User: What is the target, and what is its binding site like?

Expert: It is a PadR family transcriptional regulator from Aliidiomarina. The site combines a helical surface with neighbouring strands and loops, and is rich in aromatic and basic side chains.

User: Here are the sequences.

Target: MARNESEQIYKGLLDTLVLNVLLAEPNYGFGIKETLREQLGDDADVVKEATLYPLLHRLERKELVLSYRQPGDRGTPRKYYKITQSGHQYLKQQIEAWRQVSALLDRTIFKKD

Starting minibinder: SKKEIIIEELMDILFSKFNDPDVKDEIGFVAAELYEVIADEEEENEEEKEKKIKELAEKLAKLVNKYNDSEEVKKALEELLAQ

Folding the sequences together gives this model.
């Protein structure tokens, strides 16, 4: 398994980013990827399909999202994801945790003469 | 594990082979379920785990063949099952 230090940090953030996309509106796998890539701009390469689809499966298993089928543009069924109340609560906790980490870094690592 | 490395490489191949977002999404769900079964460290029943892996790999192979008959994908799935 190849290891990338920044990739590990982004893995911890990706579930928060995905849930945030779904808070705004339900979406399907490719749509979630494209929304994230637009939001991330220069950092868009951290969003990989090979990472995103397993993440969505785990979020559903944890009941943080639910899925339903709806016709796509050509009538092909699409699997849409919608954030649950538990998922929204988890997202709020994750945002707060990231704010605490940021504050910690500001007063330690980033604080210097 | 070797199976985790193979499934990760397989997913990269699959998403490079298909451009249609709906096809990618359909293949992606099956591949993700397969990945999660392979990566599940808490499953203690190795026989049930291997049975599920085989079932999902066969489902994925049929799905890929429905949209594109790819020897590269077929060989990668055969390698996964041989592990």
């Amino acid at each position: 398994m190849a290891r990338n230090e920044s990739e590990q940090i982004y893995k911890g953030l990706l579930d928060t980013l995905v849930l945030n996309v779904l808070l705004a509106e339900p979406n399907y796998g490719f749509g979630i990827k494209e929304t994230l890539r637009e939001q991330l701009g220069d950092d868009a390469d951290v969003v990989k399909e090979a990472t995103l689809y397993p993440l969505l499966h785990r979020l559903e298993r944890k009941e943080l999202v639910l899925s339903y089928r709806q016709p796509g543009d050509r009538g092909t069924p699409r699997k849409y994801y919608k954030i649950t109340q538990s998922g929204h609560q988890y997202l709020k906790q994750q945002i707060e945790a990231w704010r605490q980490v940021s504050a910690l870094l500001d007063r330690t690592i980033f604080k210097k003469d | 594990s070797k199976k985790e490395i193979i499934i990760e490489e397989l997913m990269d191949i699959l998403f490079s082979k298909f451009n249609d977002p709906d096809v990618k999404d359909e293949i992606g769900f099956v591949a993700a379920e397969l990945y999660e079964v392979i990566a599940d460290e808490e499953e203690e029943n190795e026989e049930e785990k291997e049975k599920k892996i085989k079932e999902l790999a066969e489902k994925l192979a049929k799905l890929v063949n429905k949209y594109n008959d790819s020897e590269e994908v077929k060989k990668a799935l055969e390698e996964l099952l041989a592990q």

How do they meet?

Expert: All structures and binding effects here are computed estimates, with no experimental test behind them. The binder's second helix lies across target Y53 and P54, with help from M11 and F15 on its first helix. Binder D25 hydrogen-bonds to target Y53 and the G29 backbone, while binder D22 and E36 pair with target arginines. Each round is compared with the template, the best design so far.

User: The first round swaps binder E36D. What happens?

Expert: Predicted affinity is essentially unchanged, so the template stays. Glutamate forms salt bridges with target R58 and R61. The shorter aspartate keeps R61 and trades its R58 contact for a hydrogen bond to H57, apparently an even exchange.

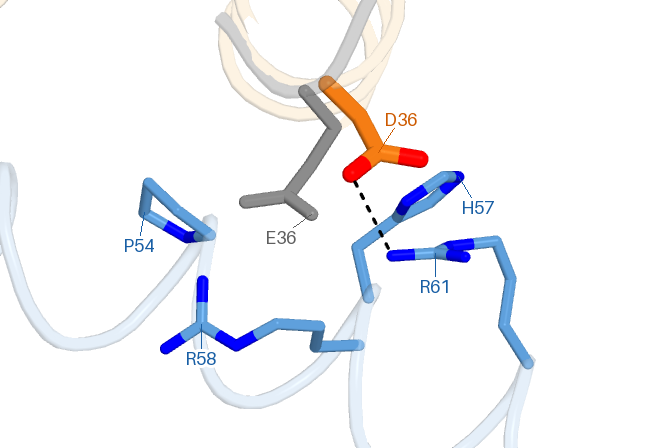
E36D beside target P54, H57, R58 and R61, with the old side chain gray, the new one orange and target residues blue. The close-ups each come from a single predicted structure, whose polar contacts are dashed; the text goes by what most predictions agree on, which may be fewer bonds.

User: What about A32G, in the second helix?

Expert: It is predicted to boost binding and becomes the template. Alanine rests against target Y53 and P54, whereas glycine only grazes them. Binder D25 gains contact with target Y28 and binder E36 with P54, though binder F29 loses Y53. Removing the methyl group may let the helix settle more comfortably.

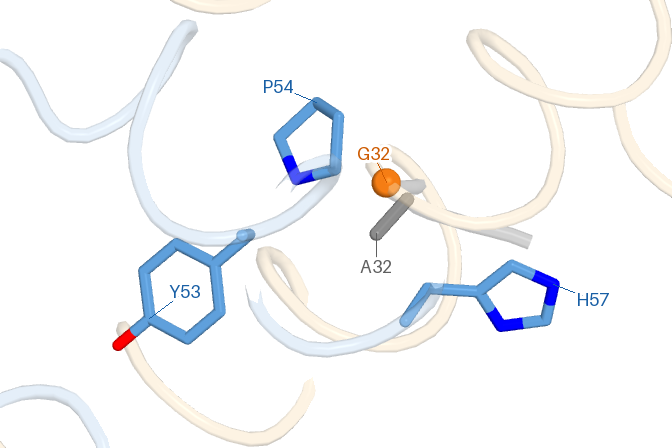
A32G with target Y53, P54 and H57.

User: And E36D on this template?

Expert: The modelled interface holds level, and the swap is not kept. Aspartate retains the salt bridges to target R58 and R61 and hydrogen-bonds to H57, but gives up P54.

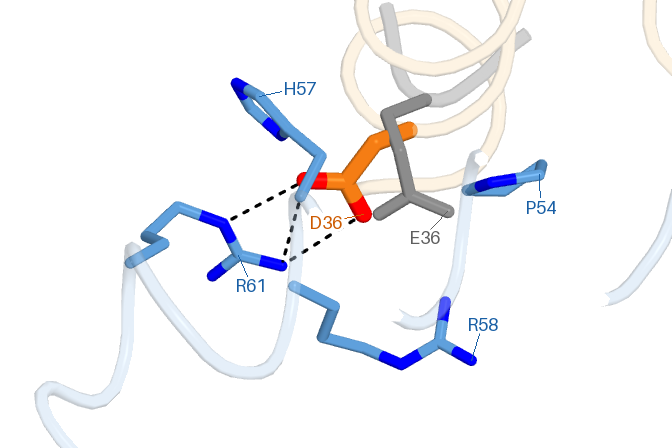
E36D with target P54, H57, R58 and R61.

User: What do F29I and Y35L do together?

Expert: Predicted affinity rises sharply, and both enter the template. Binder F29 touches only target K79, while isoleucine also reaches Y53. At position 35, leucine keeps tyrosine's contact with target P54 and adds A50. On the first helix, binder E8 gains target A50 and M11 gains E49, although binder K24 loses its salt bridge to E49 and moves away from the like-charged target K33. Compact aliphatic groups probably fit here better than rings, but neither swap can be credited alone.

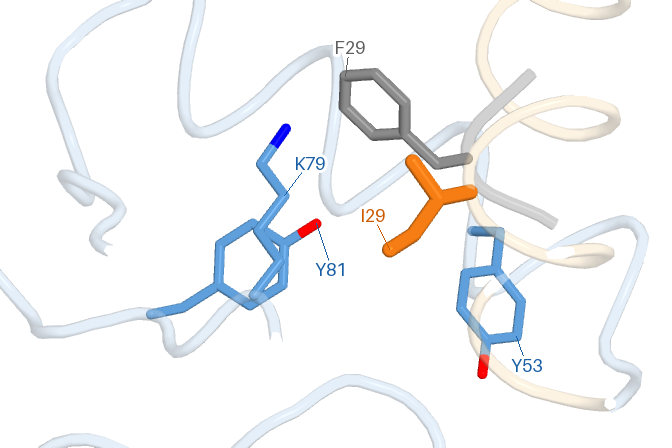
F29I with target Y53, K79 and Y81.

User: How about M11E with P21F?

Expert: The modelled interface deteriorates severely, with no reliable placement of the binder, so the template stands. Binder M11 lies against target E49 and A50, and binder P21 against F30. An acid beside E49 could be repelled, or phenylalanine could crowd F30.

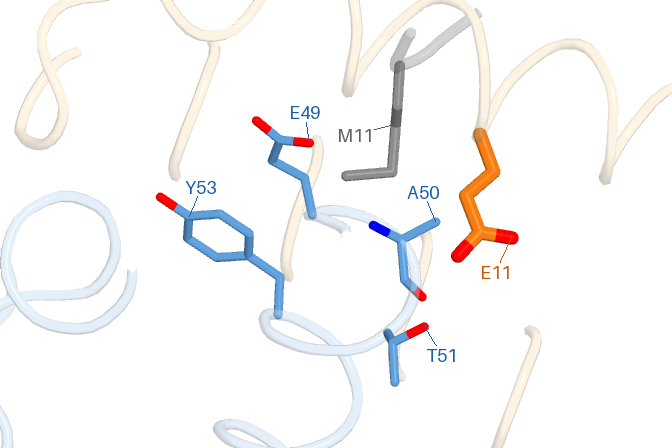
M11E, laid onto the template's pose, with target E49, A50, T51 and Y53.

User: What does D22Y do?

Expert: It is predicted to diminish binding and is dropped. Binder D22 forms a salt bridge with target R78. Tyrosine lies against T76 and R78 instead, and binder D25 loses its packing against target Y53. The ring seems a poor substitute for the charge pair.

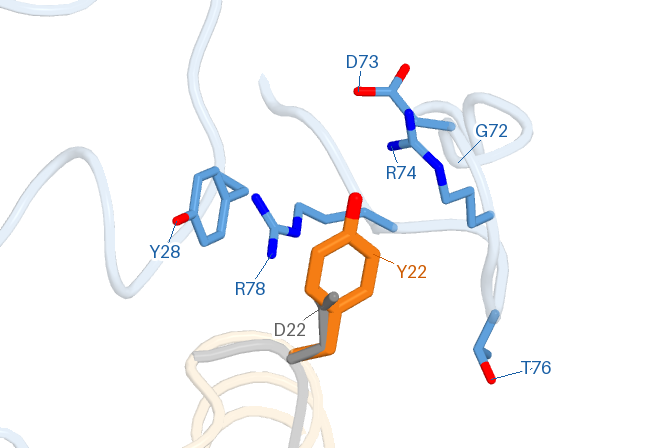
D22Y with target Y28, G72, D73, R74, T76 and R78.

User: And P21R with E36K?

Expert: Predicted affinity falls steeply, no dependable pose emerges, and neither swap is kept. Binder P21 contacts target F30, and binder E36 pairs with R58 and R61. Lysine would face those arginines with a like charge, a plausible cause, though P21R may contribute.

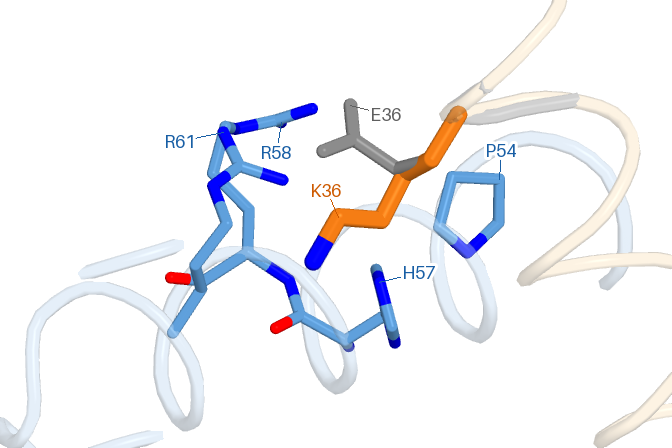
E36K, laid onto the template's pose, with target P54, H57, R58 and R61.

User: What comes of G28V and G32N?

Expert: The pair is predicted to diminish binding greatly, leaving the pose uncertain and the template unchanged. Both binder glycines skim target Y53, and G32 also skims P54. There is probably little room for side chains here, consistent with A32G, although these swaps are not separated.

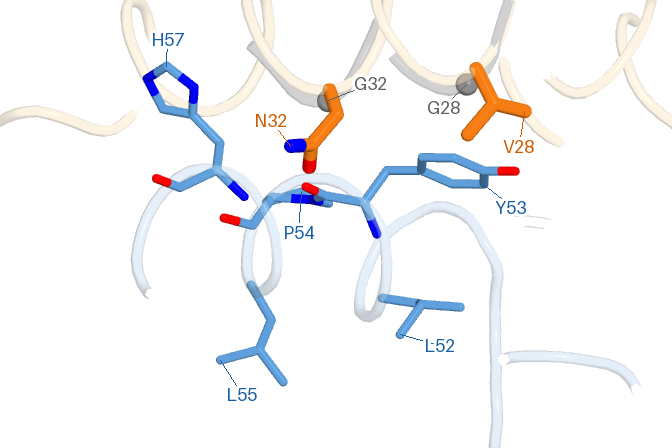
G32N and G28V, laid onto the template's pose, with target L52, Y53, P54, L55 and H57.

User: What about E33K?

Expert: The modelled interface deteriorates, so glutamate stays. Both side chains lie against target H57, and the contacts do not explain the loss. A positive charge may be unwelcome near this basic stretch of the target.

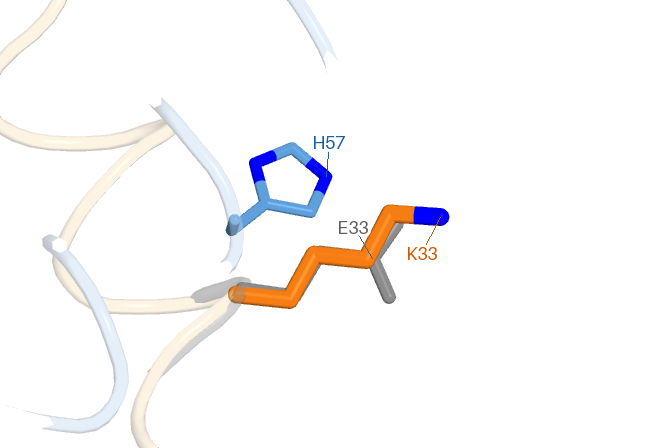
E33K with target H57.

User: And E33D with E36R?

Expert: Predicted affinity falls a long way, and the pair is discarded. Binder D33 keeps target H57, and both it and binder I29 gain backbone hydrogen bonds to that residue, while binder F15 loses target Y53. Arginine at 36 forfeits the salt bridges to target R58 and R61 and puts a like charge beside R61. Repulsion is a likely factor, though E33D's share is unknown.

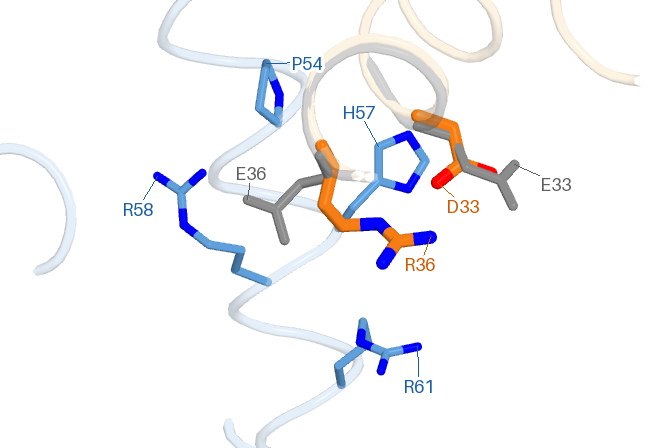
E36R and E33D with target P54, H57, R58 and R61.

User: How do D20S and E33G fare?

Expert: They are predicted to diminish binding and are left behind. Binder loop position 20 has no lasting target contact with either residue. Glycine at 33 loses glutamate's packing against target H57, though it and binder I29 gain backbone hydrogen bonds there. Binder D25 also stops packing against target Y53. Lost packing or a floppier helix could be responsible.

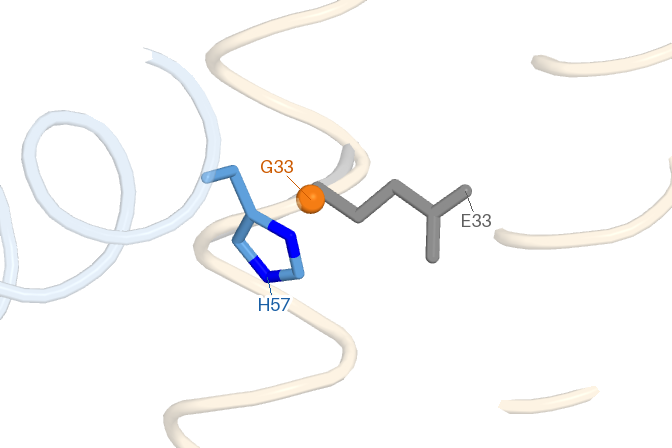
E33G with target H57.

User: What about D25Y with E36D?

Expert: The modelled interface deteriorates drastically, with no trustworthy pose, so the template remains. Binder D25 nestles against target Y28 and Y53, hydrogen-bonding to Y53 and the backbone of G29 and F30. Tyrosine is probably too large to reproduce this network. E36D, facing the target arginines, is neutral on earlier templates, making D25Y the likelier cause.

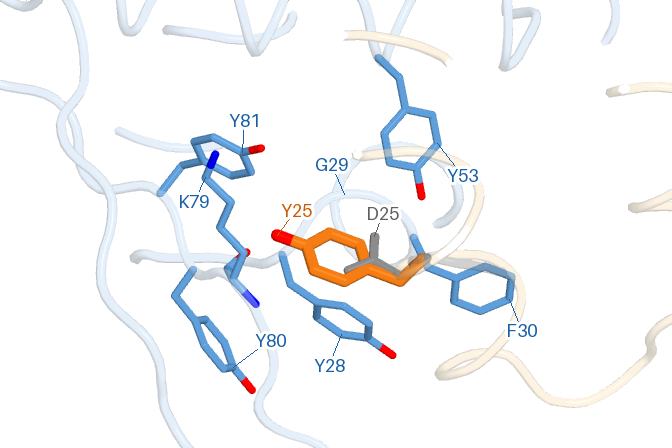
D25Y, laid onto the template's pose, with target Y28, G29, F30, Y53, K79, Y80 and Y81.

User: What does E36L do?

Expert: Predicted affinity holds steady, and the swap is not adopted. Leucine gives up the salt bridges and target P54 but lies against H57, R58 and R61, while binder I29 and E33 gain backbone hydrogen bonds to H57. Those salt bridges therefore seem replaceable, and avoiding positive charge may matter more.

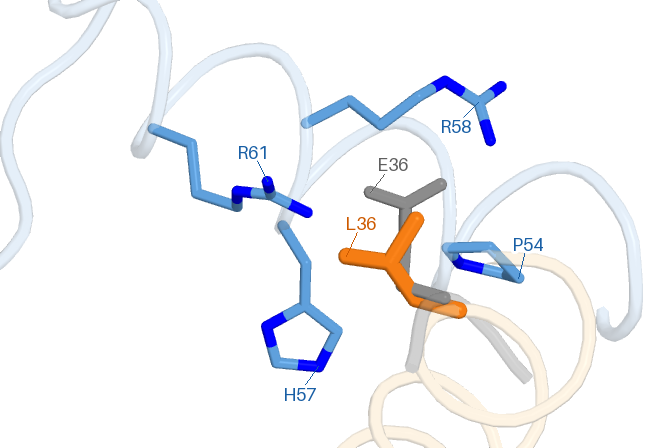
E36L with target P54, H57, R58 and R61.

User: And E26R with E36D?

Expert: Together they are predicted to boost binding, and both join the template. Binder E26 has no stable target contact, and arginine merely brushes target T76. Aspartate at 36 keeps glutamate's contacts and adds a hydrogen bond to target H57. That bond also appears in the neutral E36D rounds, so the contacts do not clearly explain the gain.

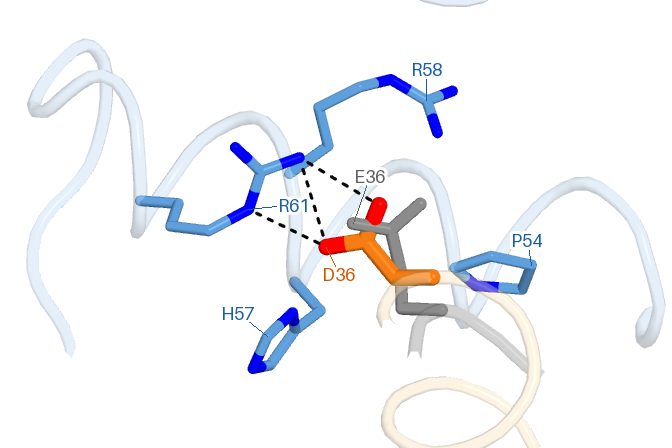
E36D with target P54, H57, R58 and R61.

User: What happens with P21N?

Expert: The modelled interface is about as good as before, and proline stays. Asparagine likewise rests on target F30, although binder K24 loses contact with that ring. Proline itself appears dispensable.

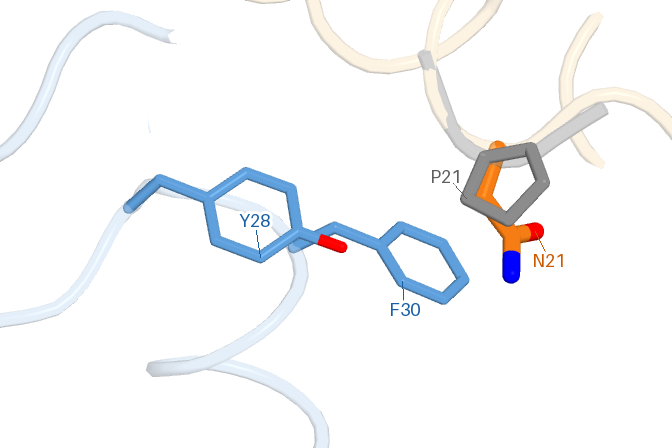
P21N with target Y28 and F30.

User: And D40E, in a binder loop?

Expert: Predicted affinity shows no real change, so the template is retained. Aspartate hardly reaches target R61, while the longer glutamate forms a salt bridge with it. An exposed charge pair may be worth little in competition with water.

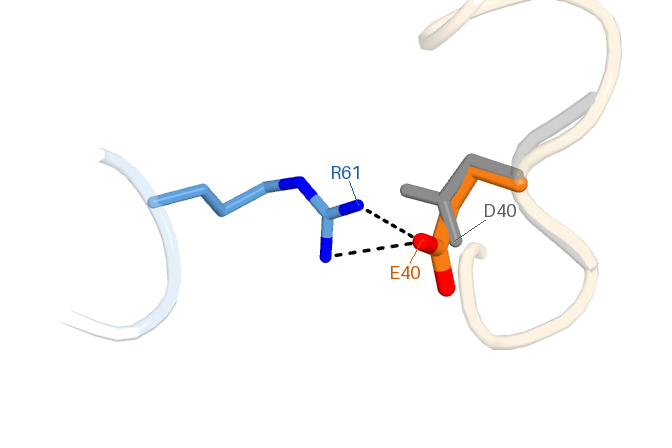
D40E with target R61.

User: How about E4D with R26K?

Expert: Predicted affinity falls, and neither is carried forward. Binder position 4, on the first helix, only grazes target R3 before and after, as position 26 does T76. The contacts offer no explanation.

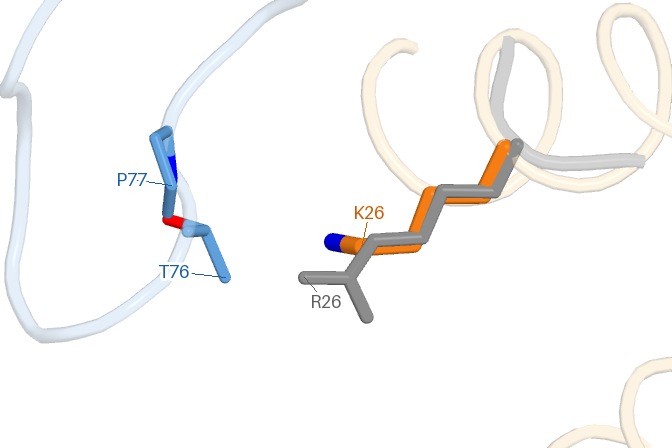
R26K with target T76 and P77.

User: And F15Q with R26E?

Expert: The pair leaves predicted binding about level, and the template stays. Binder F15 lies against target E49 and Y53, whereas glutamine keeps only E49. Glutamate at 26 trades a glancing contact with target T76 for a salt bridge to R69. The effects may cancel, or both may be small.

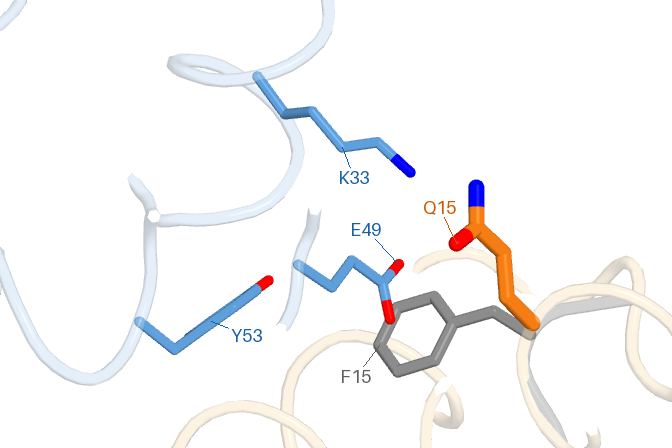
F15Q with target K33, E49 and Y53.

User: Which design is best overall?

Expert: The template carrying E26R, F29I, A32G, Y35L and E36D. Its predicted binding is far better than the start's, and its interface is modelled with confidence.

Final sequence: SKKEIIIEELMDILFSKFNDPDVKDRIGIVAGELLDVIADEEEENEEEKEKKIKELAEKLAKLVNKYNDSEEVKKALEELLAQ

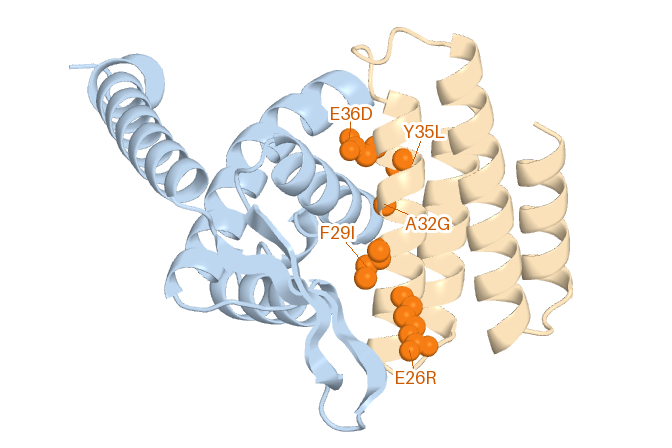
The whole final complex, with the target pale blue, the binder pale orange and side chains that differ from the start as orange spheres.

User: What does this target want from a binder?

Expert: The predictions favor a helix lying close against target Y53 and P54, with glycine at binder 32 and probably 28, and compact hydrophobic residues at 29 and 35. They favor keeping binder D25 for its hydrogen bonds to target Y53, G29 and F30, binder D22 opposite target R78, and binder E33 against target H57. Binder M11 supplies a nonpolar contact with target E49 and A50.

Binder 36, facing target R58 and R61, accepts either acid or leucine. Position 21 tolerates asparagine and 40 glutamate, while arginine at 26 helps only as part of a pair, as far as these rounds show.

The predictions argue against tyrosine at binder 22 and lysine at 33. On the evidence of paired swaps, they also discourage positive charge at 36, an acid at 11, and added bulk at 25, 28 or 32.